Scientist: The target is a bacteriophage protein with this sequence: MTTVEMQDITFQIGKLPAKKQFHVSRRIAPIIPALLPIYVGLARGGSLMATLEQSPEILKPFAEALAGMPDDAVDYLIDTCMSVVKRQQGSGWANIWSPGGPMFDDIDLSLLLPLTVRVITVNLGPFISGLLTSQSSSPASQAQAG

The starting minibinder is: SEREIWRRQLRVLKKHRPLFKPAWREFLEILEERGADPAVTSAFRRYAELLTIYIDGDGDGDVAGGVSVDEIIEANRAFRRAWLAAMLAAQ

Here is the predicted structure of the unmutated complex.
Amino acid sequence: MTTVEMQDITFQIGKLPAKKQFHVSRRIAPIIPALLPIYVGLARGGSLMATLEQSPEILKPFAEALAGMPDDAVDYLIDTCMSVVKRQQGSGWANIWSPGGPMFDDIDLSLLLPLTVRVITVNLGPFISGLLTSQSSSPASQAQAG
Amino acid sequence: SEREIWRRQLRVLKKHRPLFKPAWREFLEILEERGADPAVTSAFRRYAELLTIYIDGDGDGDVAGGVSVDEIIEANRAFRRAWLAAMLAAQ
């Protein structure tokens, strides 16, 4: 379970089911080069927020890459990614997204883009790491199905 | 069309090439450090080379720097095929 704080809101980033991970990875293939600066920052031990503080211009090219994609691909990506995001409400967690869109008025573009990037990197980061090595991780790591 | 989508993506990469070129080189370093399948690393190296030549070239047409959009599309497909094959082999 991954949590992230943005604008004084604590979010929980969930796991996408394997079928959705496959479809997301296929749909975003053309924008993967635009994601690599962000992925590299995270892979070198940074956090999303630290990466954004050091390179605040990093999200703008990703947003521009999304704008160049077909609307249905963008809608699928956003709806799918936001469906596994919750926000802290008191002592509990609330979904931020429904089939009709956002469930909170304060989910604007300044939160939507970094959250989408975070879902992609959390869910596809281990996938990319697995592809980068041919060696199996420890049995414990393989036994932790999301 | 697929070619038009790719031209739009290439314009974004070109506009921001000082950000992307170093990131692609560092991604290759990460692949090597973590022992990626050589087929994946080779395919991404070729893809990144073509991307770099295109975005450093003049214009944003079907060809820039002597590299065509079709060549970039094929290099992306080759990279994704290598990626998928490596993923399936790890299953």

Colleague: Structures and outcomes here are computed rather than measured, with binding judged from each modelled interface.

Scientist: What does N76W do in the binder's third helix?

Colleague: It is predicted to be neutral, so the start remains the working design. Asn76 only grazes target Ala29, while tryptophan lies against Ala29 and Ile32. Binder Arg80 loses its own contact with target Ala29, which may offset the added surface.

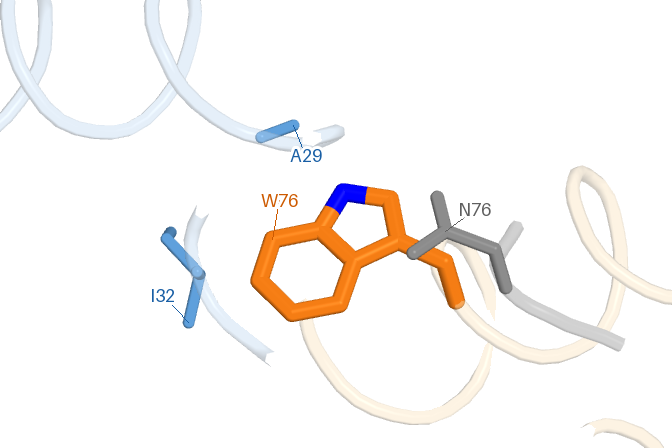
N76W beside target Ala29 and Ile32, with the old side chain gray, the new one orange and target residues blue. Only one of the repeated predictions is pictured each time, with dashes for its possible hydrogen bonds; the text follows the consensus of the predictions, so the two can differ.

Scientist: And removing a hydroxyl from the second helix with Y47F?

Colleague: That is predicted to strengthen binding, and it enters the working design. Both rings rest on target Pro33, and binder Val40 gains a contact with target Leu131. Proline offers a nonpolar surface, so the tyrosine hydroxyl may be costly to bury beside it.

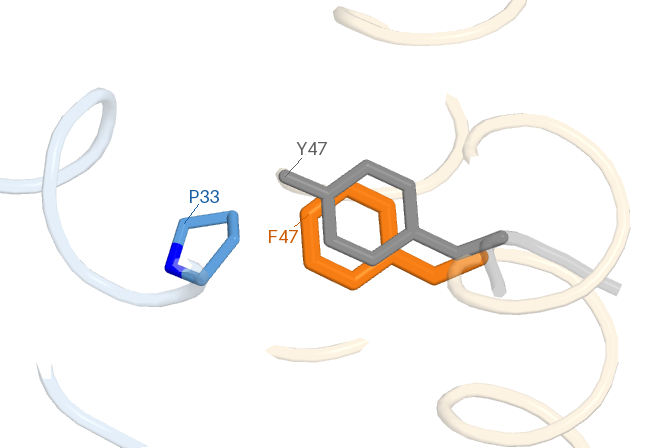
Y47F next to target Pro33.

Scientist: What about D37E, in a binder loop?

Colleague: Predicted binding is about the same, so Asp37 stays. Aspartate just brushes target Leu131, and the longer glutamate finds no lasting partner. Neither acid seems to contribute much to the interface.

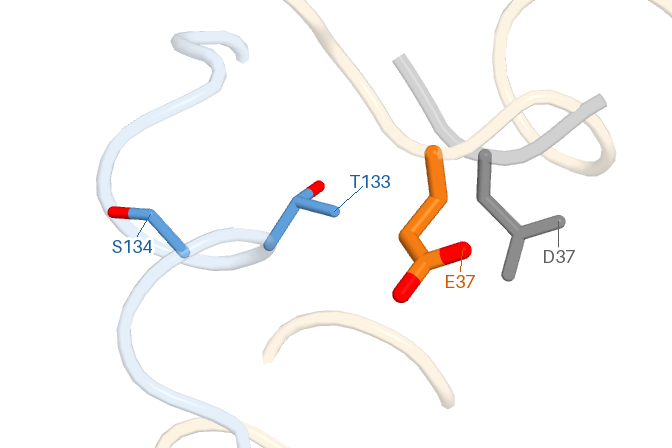
D37E with target Thr133 and Ser134.

Scientist: R8G removes a whole side chain from the first helix. How does that variant fare?

Colleague: It is computed to be neutral and is not kept. Arg8 leans on target Gly68, a contact glycine cannot maintain. Binder Trp83 also loses a hydrogen bond to the backbone of target Phe127, so both interactions appear dispensable.

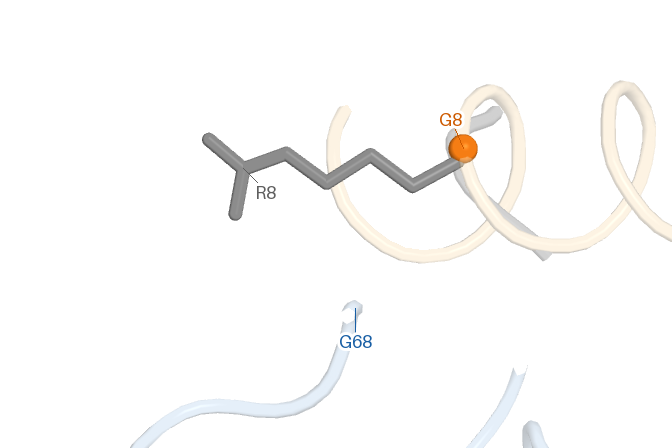
R8G near target Gly68.

Scientist: Back in the second helix, what happens with F47V?

Colleague: The predicted effect is negligible, and Phe47 stays. Valine no longer reaches target Pro33, so the ring contact looks unnecessary. This suggests that Y47F helps by removing the hydroxyl, which neither phenylalanine nor valine has.

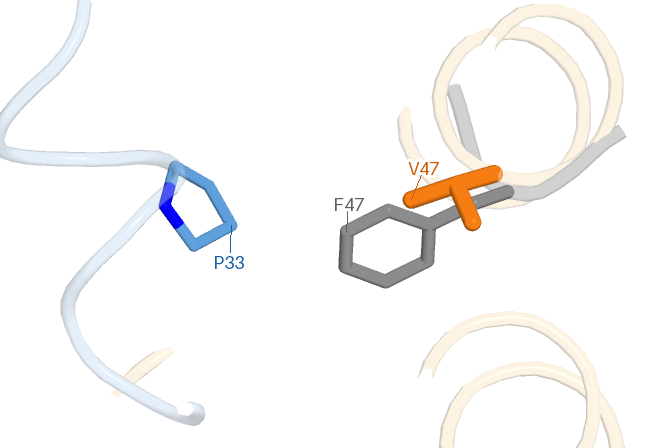
F47V alongside target Pro33.

Scientist: How about R34M, at the end of the first helix?

Colleague: It is predicted to be neutral, so the working design is unchanged. Arg34 hydrogen bonds to the backbone of target Ala43 and touches target Leu132. Methionine holds neither contact, which implies that they add little.

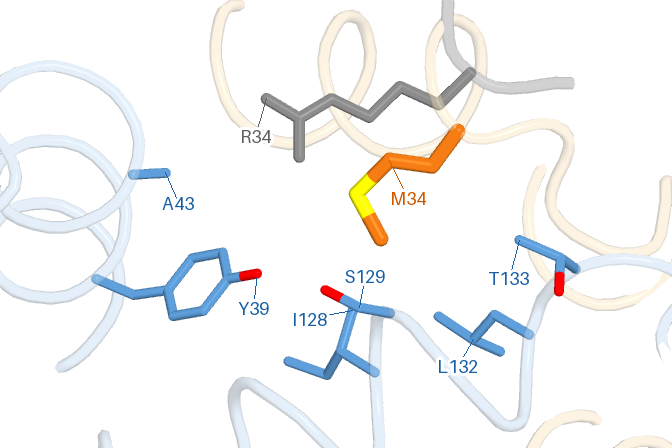
R34M among target residues including Tyr39, Ala43 and Leu132.

Scientist: And A36H, in the loop that follows?

Colleague: Predicted binding hardly moves, and Ala36 is retained. Its methyl group sits against target Leu132, whereas histidine makes no consistent contact. Binder Phe27 also parts from target Tyr39, without evident cost.

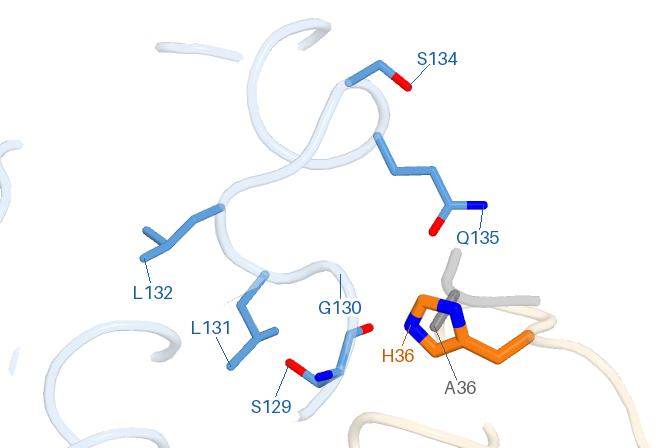
A36H beside target residues including Leu131 and Leu132.

Scientist: What does E26W do in the first helix?

Colleague: It is predicted to weaken binding, so Glu26 stays. Glutamate touches target Val40 and forms a salt bridge with target Arg44. Tryptophan keeps the first contact but has no charge for the second, and binder Ile30 loses its contact with target Val40. The missing charge pair is a likely cause, perhaps along with crowding.

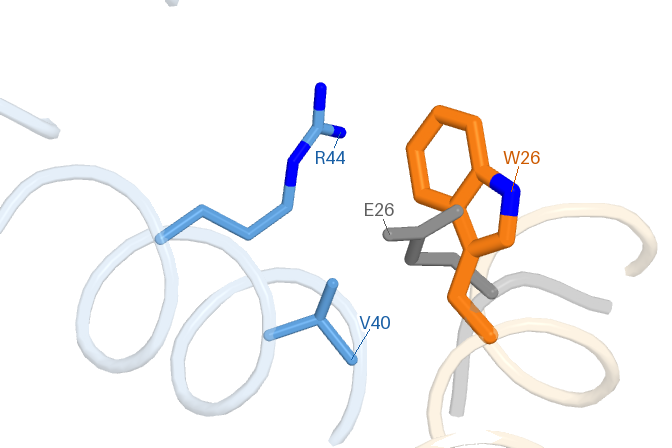
E26W with target Val40 and Arg44.

Scientist: F20A trims a ring from the middle of that helix. What follows?

Colleague: This variant is a better predicted binder and becomes the working design, keeping Y47F. Phe20 contacts target Ala34, Pro37 and Pro61, while alanine scarcely reaches Pro37. A few other contacts disappear, but binder Val12, His16 and Leu19 now meet target Pro61, Lys60 and Glu57, respectively. Removing the rigid ring may let the helix settle against that stretch of the target.

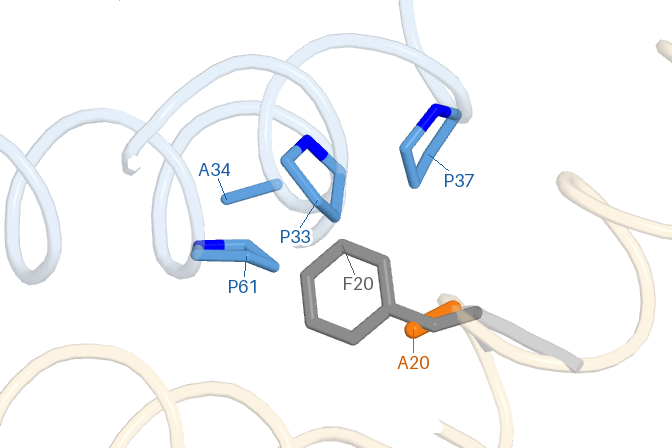
F20A amid target Pro33, Ala34, Pro37 and Pro61.

Scientist: What if V12N puts a polar group earlier in the helix?

Colleague: That is computed to be neutral, and Val12 remains. Valine nestles against target Pro61, Glu64 and Ala65. Asparagine keeps the Glu64 contact and hydrogen bonds to the Pro61 backbone, plausibly an even trade for the lost packing.

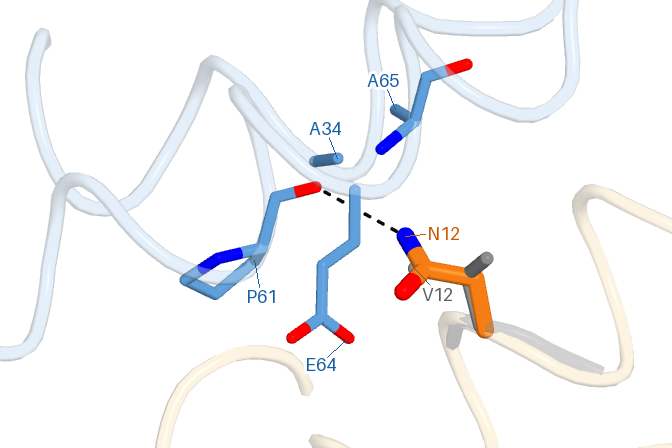
V12N with target Ala34, Pro61, Glu64 and Ala65.

Scientist: And A23L, further along the same helix?

Colleague: It is predicted to be strongly deleterious and is discarded. Ala23 fits against target Leu36 and Pro37, whereas leucine contacts target Pro37 and Val40. Binder Val12 also loses target Ala65. The helices probably approach too closely here for a larger side chain, though these modest contact changes don't explain the size of the drop.

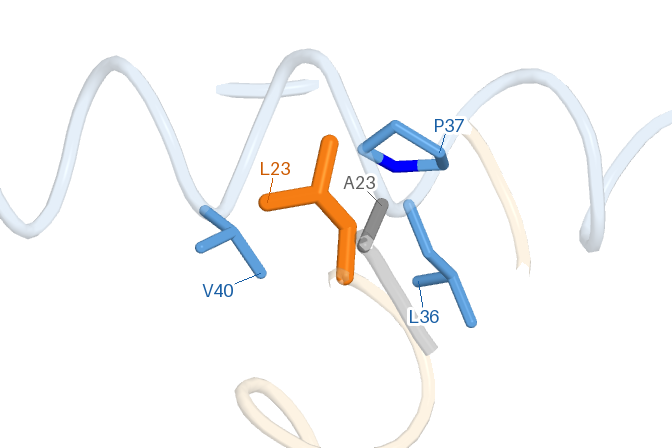
A23L facing target Leu36, Pro37 and Val40.

Scientist: How does L13M, also in the first helix, compare?

Colleague: It is a similar predicted binder, so Leu13 stays. Both side chains cover target Pro33 and Ala34, a nonpolar patch that seems to accept either branched leucine or flexible methionine.

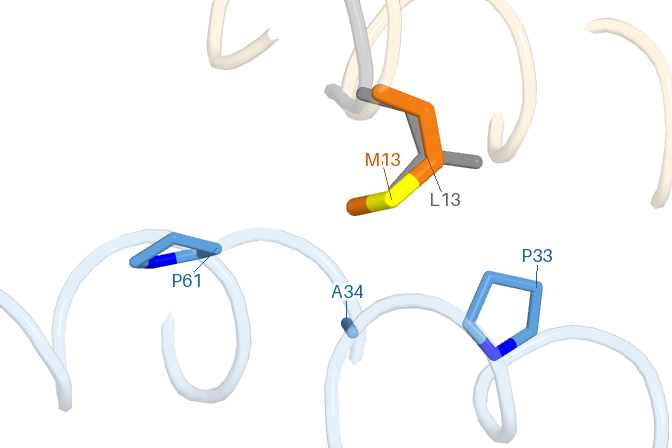
L13M near target Pro33, Ala34 and Pro61.

Scientist: What about Q9S, one turn earlier?

Colleague: The predicted effect is neutral, and Gln9 is retained. Glutamine spans target Pro30 and Ala65, hydrogen bonding to the Ala65 backbone. The shorter serine touches Pro30 and bonds to that backbone instead, so one polar link may replace the other.

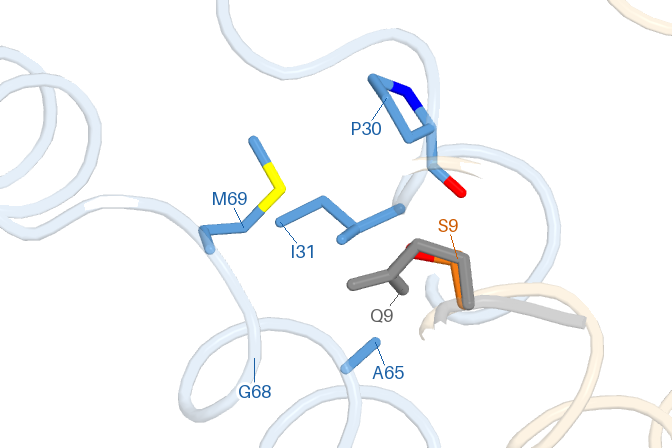
Q9S among target residues including Pro30 and Ala65.

Scientist: Returning to binder position 20, what does A20M do?

Colleague: It is predicted to leave binding about the same, so Ala20 stays. Where alanine only skims target Pro37, methionine reaches Ala34, Pro37 and Pro61, just as phenylalanine does. Filling this space thus seems acceptable, and the ring's shape or rigidity is the likelier drawback of Phe20.

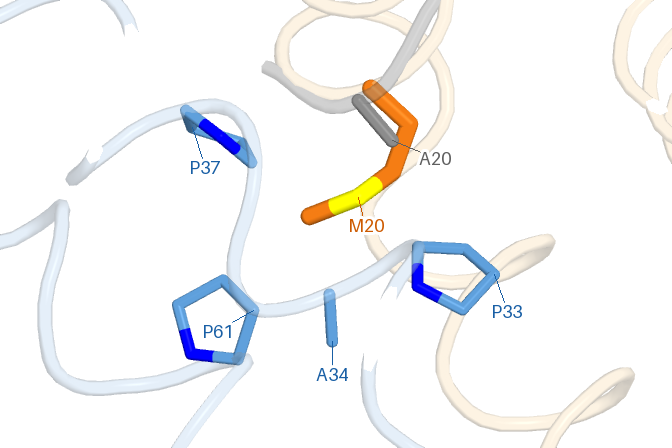
A20M with target Pro33, Ala34, Pro37 and Pro61.

Scientist: And H16Q, a turn away?

Colleague: That is computed to be unfavorable, and His16 remains. Histidine lies against target Lys60, Pro61 and Glu64 and hydrogen bonds to Glu64. Glutamine keeps only Pro61, while binder Lys15 loses its salt bridge and binder Val12 and Leu19 lose some packing. The imidazole ring may both secure this patch and position its neighbors.

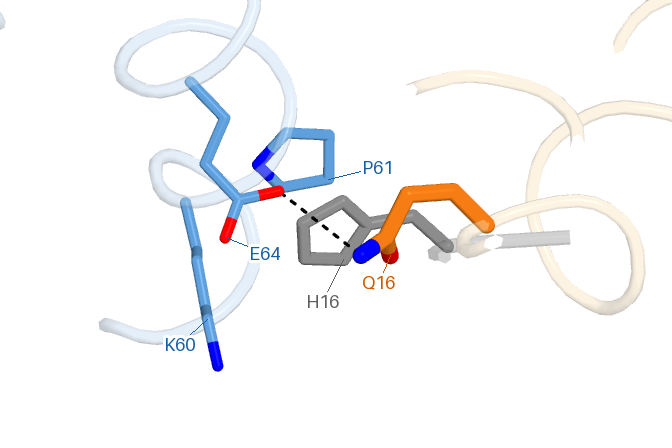
H16Q beside target Lys60, Pro61 and Glu64.

Scientist: What happens when A20D places an acid mid-helix?

Colleague: It gives a far poorer predicted binder and is dropped. Alanine's light touch on target Pro37 disappears, aspartate finds no stable partner, and the binder shifts on the target. Binder Leu19 leaves target Glu57 and Pro61, and binder Ala23 leaves target Pro37. Burying a charge between the prolines would probably be too costly.

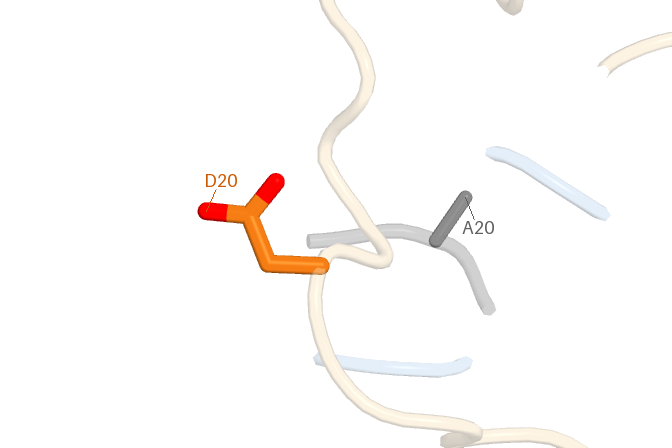
A20D, with the previous binder superimposed on the new pose.

Scientist: How about W24F, a smaller aromatic one turn later?

Colleague: It is predicted to be neutral, and Trp24 stays. Both rings lie on target Pro33 and Leu36, but only tryptophan can donate a hydrogen bond to the Pro33 backbone. The packing appears to matter more than that bond.

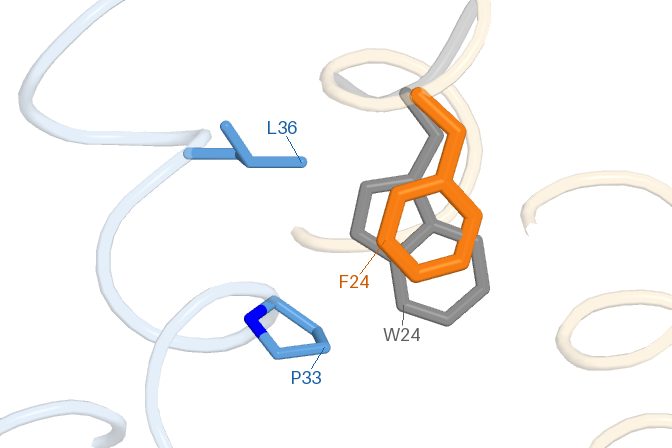
W24F against target Pro33 and Leu36.

Scientist: And reversing a charge in the first helix with K15E?

Colleague: Predicted binding is essentially unchanged, and the edit is not carried forward. Lys15 forms a salt bridge with target Glu64, whereas glutamate puts like charges close together. The contacts don't explain this tolerance, though water may screen the repulsion. It also suggests that losing this bridge is not the main problem with H16Q.

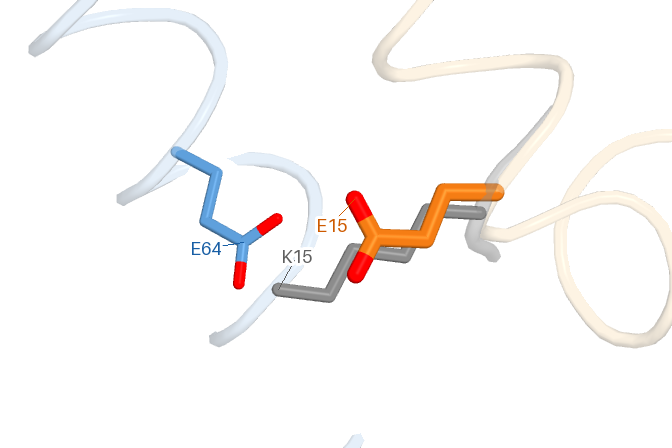
K15E near target Glu64.

Scientist: Which design comes out best overall?

Colleague: The one carrying Y47F and F20A, a far better predicted binder than the start, with a confidently modelled interface: SEREIWRRQLRVLKKHRPLAKPAWREFLEILEERGADPAVTSAFRRFAELLTIYIDGDGDGDVAGGVSVDEIIEANRAFRRAWLAAMLAAQ

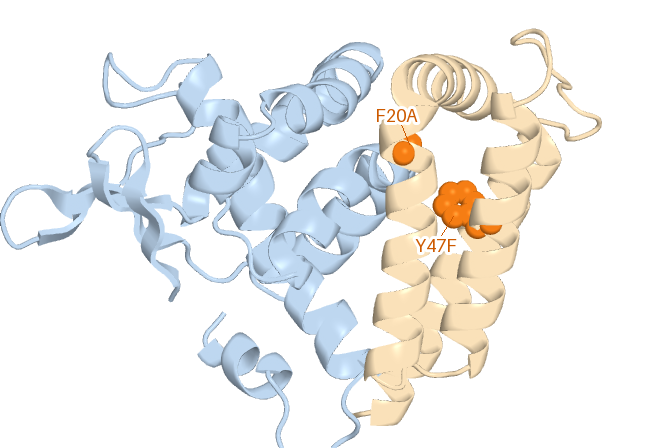
The final complex, with the target pale blue, the binder pale orange and the Y47F and F20A side chains as orange spheres.

Scientist: So what does this target want from a binder?

Colleague: The predictions favor a long first helix laid across the target's nonpolar surface around Pro30, Pro33, Pro37 and Pro61. Binder Leu13, Leu19, Trp24 and Phe27 supply hydrophobic packing, supported by Phe44, Phe47, Leu51, Trp83 and Met87 from the other helices, though most of these are not varied here.

In the binder, they favor a small residue at 23, a small or flexible nonpolar one at 20, and a nonpolar one without a hydroxyl at 47. The polar contacts that appear most valuable are binder His16 with target Glu64 and binder Glu26 with target Arg44, which also pairs with binder Glu29 and Glu33. Binder positions 8, 9, 12, 15, 34, 36, 37 and 76 each tolerate the replacement tried, while 13 and 24 accept similar hydrophobic residues.

The predictions argue against extra bulk at 23, a rigid ring or an acid at 20, and giving up the histidine at 16 or the charge at 26. A close fit seems to count for more than added contact area.